# Mutational analysis of a minibinder against a DUF2917 protein

Target, a DUF2917 domain-containing protein from Geobacteraceae: MVDGDNFATVHIARPSGYSGCAVRMTIQLDNDDFYWLACGEHISFRVPADKQIIVSQTTSHVADHVEIDTDKGEEFFFENDCNGFACWLQEVKEARFTKLLNRCGPEIKIGY

Starting design, a 78-residue minibinder: NSLYENFLKLAEDDNDEGYEEKMKKMEKMMKAFKNYVTSLMAGGSGVSEEEIKKAADQYIEMRNRFQRLVRKHRKKLQ

The site consists of target strands and adjoining loops. Binder helix 2 and the early part of helix 3 cover target Val62, Phe85, Ala86 and Trp88. Helix 3 continues past target Asp64, Glu67, Asp69, Asp71 and Glu91. All structures and binding changes described here are computed, not measured. Each round makes one mutation in the running best binder.

## 1. p.Lys75Arg

Binder Lys75, near the end of helix 3, forms a salt bridge with target Asp71. With p.Lys75Arg, the binder is predicted to bind more strongly. Arginine keeps that bridge, adds one to target Glu74 and hydrogen-bonds to the backbone of target Asp69. Its broad guanidinium group can engage several oxygens, which probably outweighs the loss of links from binder Asn64 to target His65 and from binder Arg68 to target Asp69. The mutation is carried forward.

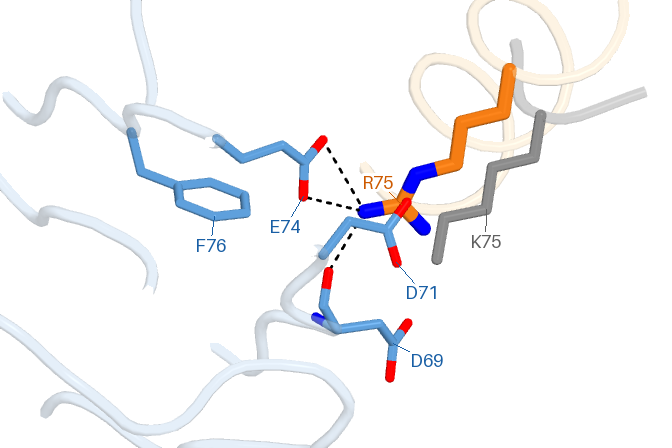
The p.Lys75Arg site, with the old side chain gray, the new one orange, and target Asp69, Asp71, Glu74 and Phe76 blue. Throughout, dashed lines are the polar contacts of just the one model drawn; the text goes by what most predictions agree on, which may be fewer bonds.

## 2. p.Arg75Gly

Binder Arg75 now engages target Asp69, Asp71 and Glu74. In predicted binding, p.Arg75Gly makes the design far inferior to the running best. The variant cannot be placed reliably on the target. Glycine removes the charged side chain and tends to loosen helices, and either effect could contribute.

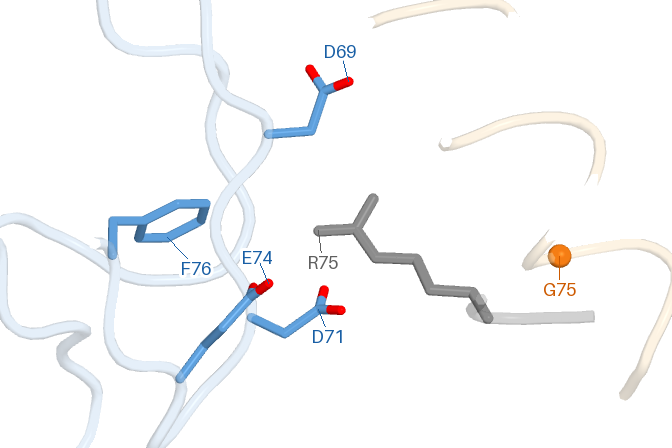
The p.Arg75Gly site beside target Asp69, Asp71, Glu74 and Phe76.

## 3. p.Arg63Leu

Binder Arg63, midway along helix 3, pairs with target Asp64 and hydrogen-bonds to the backbone of target His65 and Leu89. According to the prediction, the p.Arg63Leu variant binds worse than the running best. No dependable binding geometry emerges. Leucine suits a helix, but its side chain offers neither charge nor hydrogen bonds, so an anchor is probably lost.

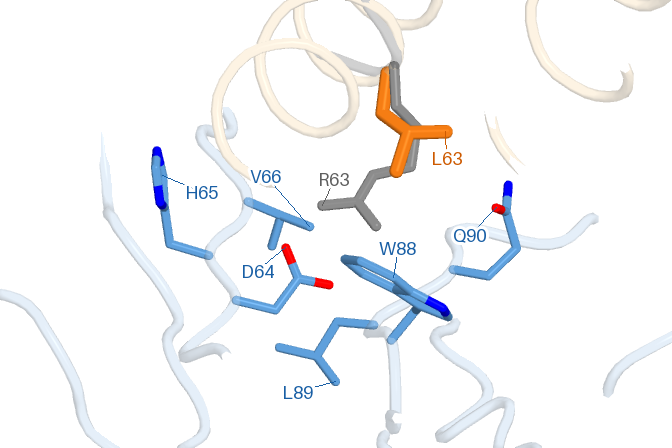
The p.Arg63Leu variant laid onto the earlier pose, with target Asp64, His65, Trp88 and Leu89.

## 4. p.Arg74Trp

Binder Arg74, late in helix 3, forms a salt bridge with target Glu74. The computed result for p.Arg74Trp is a probable loss in affinity. Tryptophan only grazes the glutamate, suggesting that bulk cannot replace the charge pair. Elsewhere, binder Asn64 shifts its backbone partner from target Glu67 to His65, and binder Arg75 settles against target Asp69.

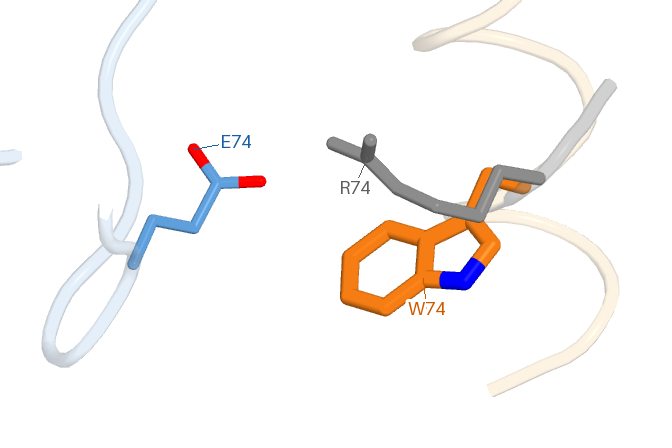
The p.Arg74Trp site beside target Glu74.

## 5. p.Ile60Tyr

Binder Ile60 in helix 3 rests against target Asp64, His65 and Trp88. The p.Ile60Tyr mutation greatly weakens predicted binding and leaves the binder's placement uncertain. A plausible reason is that the long, rigid tyrosine cannot fit the space isoleucine occupies.

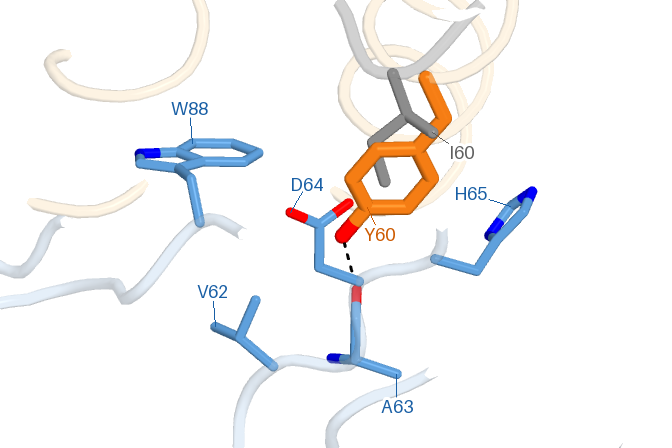
The p.Ile60Tyr site among target Val62, Ala63, Asp64, His65 and Trp88.

## 6. p.Arg71Ser

Binder Arg71 in helix 3 hydrogen-bonds to the backbone of target Glu67 and forms a salt bridge with target Glu91. If the binder carries p.Arg71Ser, it is expected to bind less strongly. Serine makes no lasting target contact, presumably because it is uncharged and too short to reach either strand.

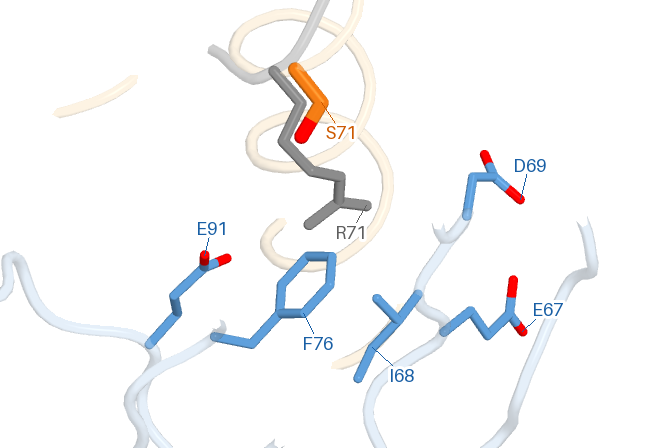
The p.Arg71Ser site with target Glu67, Ile68, Asp69, Phe76 and Glu91.

## 7. p.Arg74Ile

The running best retains the pairing of binder Arg74 with target Glu74. In modelled binding, p.Arg74Ile yields an inferior design. Isoleucine finds no stable partner on the target. Binder Arg68 regains its bridge to target Asp69, but binder Ala56 leaves target Val62 and binder Arg71 releases the backbone of target Glu67. As with tryptophan, the missing charge is the likely cause.

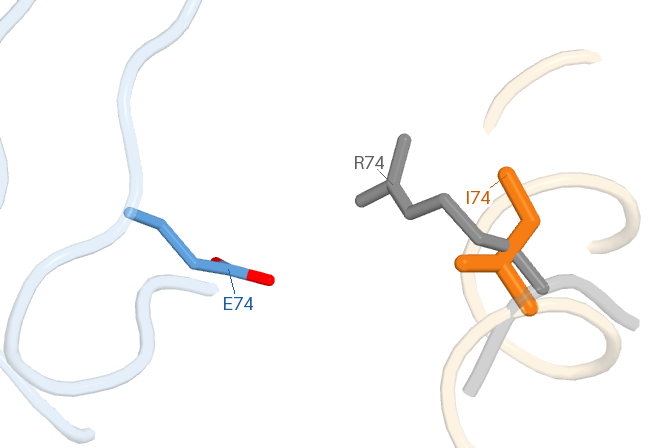
The p.Arg74Ile site beside target Glu74.

## 8. p.Arg75Glu

The p.Arg75Glu mutation reverses the charge of the binder residue that contacts target Asp69, Asp71 and Glu74. The prediction has this variant binding far worse than the running best, with no well-defined position on the target. Repulsion from the acidic cluster is a reasonable explanation. Together with the glycine result, this points to a need for positive charge here.

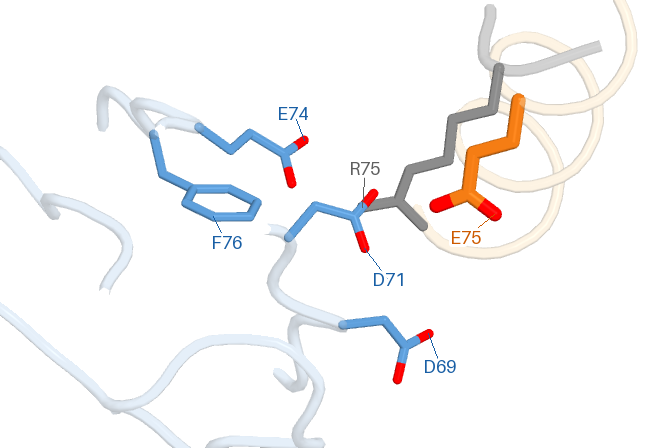
The p.Arg75Glu site with target Asp69, Asp71, Glu74 and Phe76.

## 9. p.Met41Gly

Binder Met41 in helix 2 nestles among target Val62, Phe85, Ala86 and Trp88. For p.Met41Gly, the computation indicates a large loss in affinity and gives no trustworthy arrangement of the complex. Removing the flexible, nonpolar side chain probably leaves this hydrophobic patch unfilled, and glycine may also destabilize the helix.

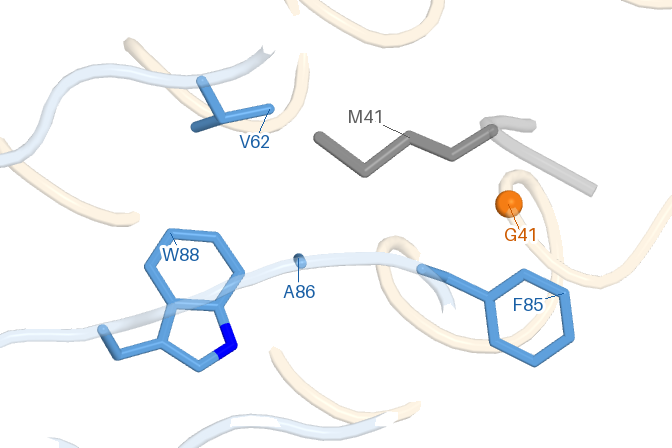
The p.Met41Gly site among target Val62, Phe85, Ala86 and Trp88.

## 10. p.Gln67Trp

Binder Gln67 in helix 3 makes only glancing contact with target Gln90 and Glu91. The p.Gln67Trp mutation greatly improves predicted binding. The indole lies across target Glu91, Val92 and Lys93, probably burying surface that glutamine leaves exposed. Even charged residues offer carbon chains for a ring to lean on. Binder Tyr59 also gains a hydrogen bond to target Gln90, while binder Ile60 loses contact with target Trp88. This variant becomes the running best.

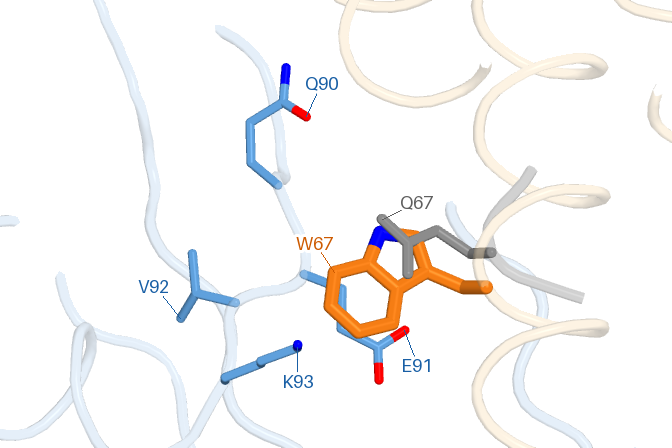
The p.Gln67Trp site with target Gln90, Glu91, Val92 and Lys93.

## 11. p.Arg74Tyr

In the new running best, binder Arg74 still bridges to target Glu74. With p.Arg74Tyr, the binder is predicted to bind less strongly. Tyrosine holds no persistent contact, and binder Arg71 and Arg75 lose their salt bridges to target Asp69. Every uncharged replacement tried here fares worse, which supports an electrostatic role.

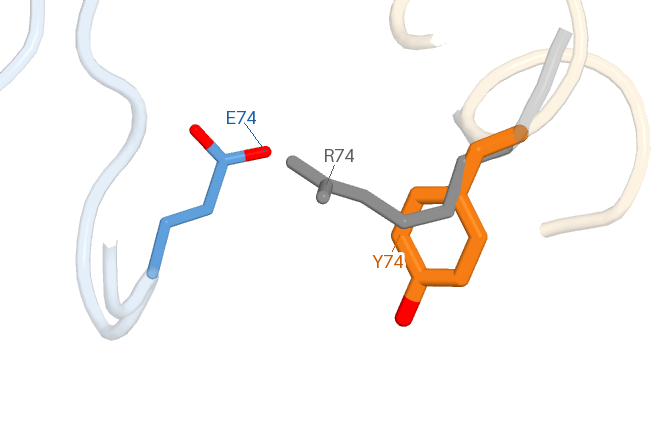
The p.Arg74Tyr site beside target Glu74.

## 12. p.Arg71Glu

Binder Arg71 now pairs with target Asp69 and Glu91, hydrogen-bonds to the backbone of target Glu67 and leans on target Phe76. The p.Arg71Glu mutation is expected to make binding far inferior to that of the running best. The variant has no convincing docked position. Whereas serine merely removes the attraction, glutamate probably adds repulsion from the target's carboxylates.

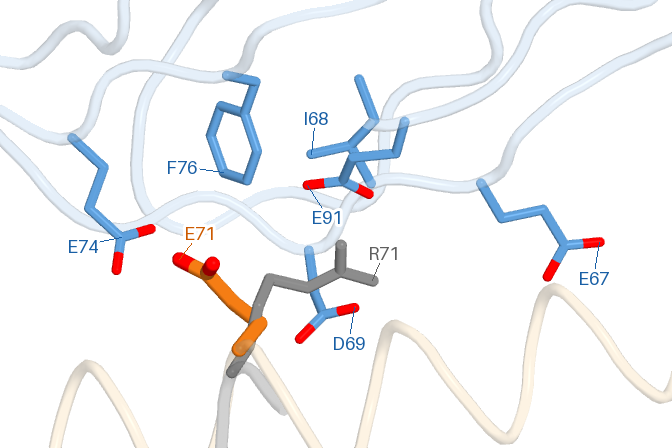
The p.Arg71Glu variant laid onto the earlier pose, with target Glu67, Asp69, Phe76 and Glu91.

## 13. p.Arg63Leu

This round repeats p.Arg63Leu in a binder containing Trp67, replacing the arginine that holds target Asp64 and the backbone of target His65 and Leu89. According to the prediction, the variant binds far worse than the running best. The binder adopts a different pose, in which leucine merely brushes target Met1 and Ile110. The added tryptophan apparently cannot compensate for this polar anchor.

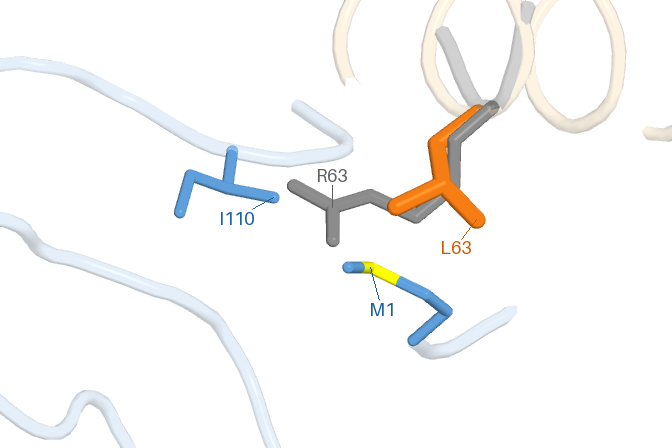
The p.Arg63Leu site with the old binder laid onto the new pose, beside target Met1 and Ile110.

## 14. p.Val37Ile

Binder Val37 in helix 2 sits against target Trp88. The computed result for p.Val37Ile is a probable gain in affinity. Isoleucine meets the same ring, and its extra carbon may subtly adjust the fit. New contacts join binder Thr38 to target Asn83, binder Ala56 to target Trp88, and binder Arg63 to target Gln90. Meanwhile, binder Met41 leaves target Trp88 and binder Arg71 releases the backbone of target Glu67. The mutation is kept.

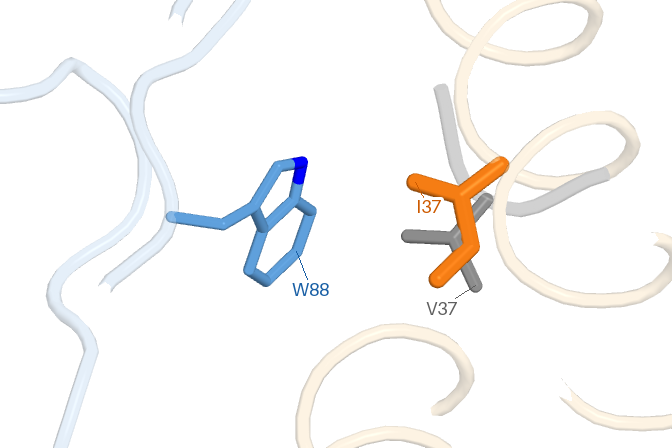
The p.Val37Ile site beside target Trp88.

## 15. p.Trp67Tyr

Binder Trp67 covers target Glu91, Val92 and Lys93. The p.Trp67Tyr mutation weakens modelled binding. Tyrosine stays against target Glu91 and hydrogen-bonds to its backbone and to target Gln90, but no longer covers target Val92 or Lys93. Binder Asn64 and Arg71 gain bonds to the backbone of target Glu67, while other contacts lapse, including that of binder Arg63 with target Gln90. Broad packing seems to matter more here than added hydrogen bonds.

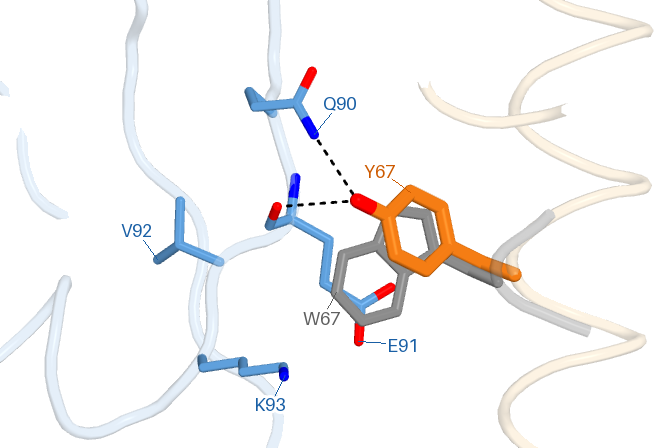
The p.Trp67Tyr site with target Gln90, Glu91, Val92 and Lys93.

## 16. p.Ile52Glu

Binder Ile52, early in helix 3, scarcely reaches target Val62. If the binder carries p.Ile52Glu, it is predicted to bind much less strongly. Glutamate makes no sustained target contact. Binder Thr38 loses target Asn83 and Phe85, and binder Ala56 loses target Trp88, although binder Lys34 gains a hydrogen bond to target Gln90. The old residue's slight contact does not explain so large an effect, which may reflect disturbed packing between the binder's helices.

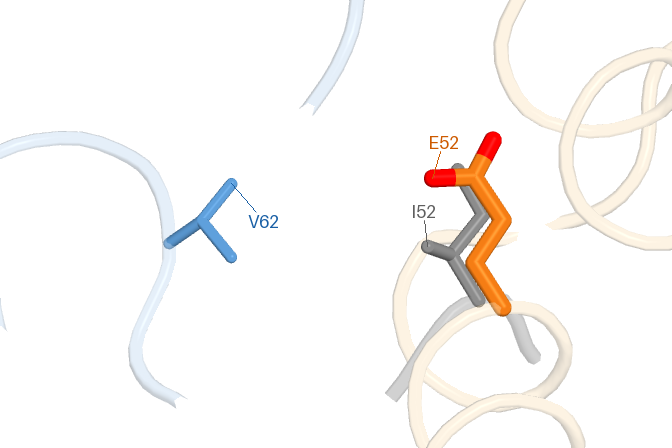
The p.Ile52Glu site beside target Val62.

## 17. p.Asn64His

Binder Asn64 in helix 3 lies against target Glu67 and hydrogen-bonds to it. In predicted binding, p.Asn64His makes the design inferior to the running best. Histidine only skims the glutamate, and binder Arg68 loses its bridge to it. Binder Lys34 replaces Arg63 as a partner of target Gln90, and binder Arg71 leaves target Ile68. The ring probably fits this polar network less well than the compact amide.

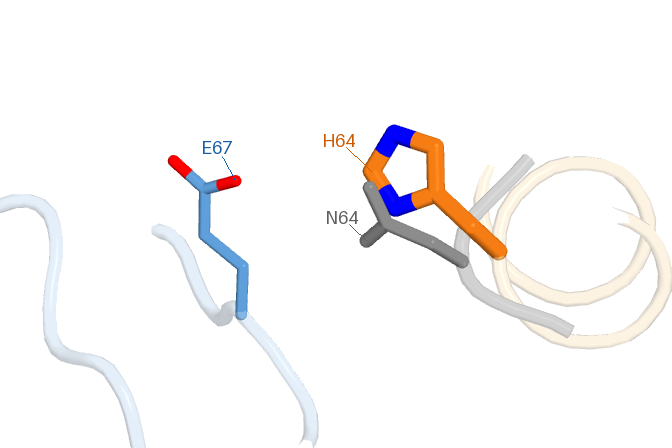
The p.Asn64His site beside target Glu67.

## Final design and target preferences

The best design carries p.Val37Ile/p.Gln67Trp/p.Lys75Arg. It is predicted to bind far better than the starting design, and its interface is modelled with confidence.

Final sequence: NSLYENFLKLAEDDNDEGYEEKMKKMEKMMKAFKNYITSLMAGGSGVSEEEIKKAADQYIEMRNRFWRLVRKHRRKLQ

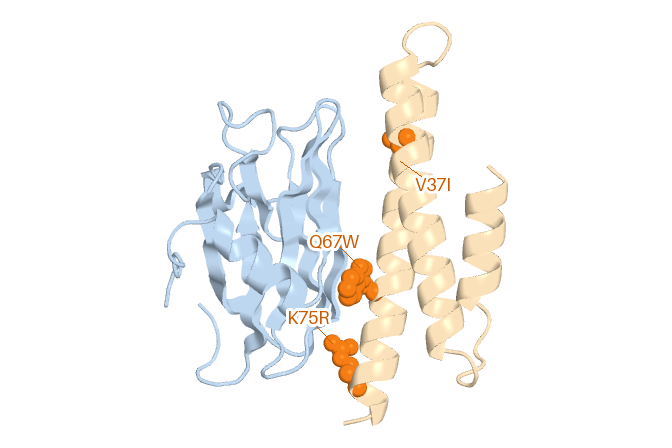
The final complex, with the target pale blue, the binder pale orange and the side chains of p.Val37Ile/p.Gln67Trp/p.Lys75Arg as orange spheres.

The predictions favor nonpolar packing around target Val62, Phe85 and Trp88, supplied by binder Ile37 and Met41, with isoleucine retained at nearby binder positions 52 and 60. At binder position 67, they prefer tryptophan to tyrosine or glutamine for covering target Glu91 to Lys93. Along the acidic stretch, they favor arginine at binder positions 63, 71, 74 and 75, and a compact hydrogen-bonding asparagine at 64.

The binder changes they disfavor are glutamate at 52, 71 or 75, glycine at 41, tyrosine at 60, histidine at 64, and uncharged replacements for those arginines.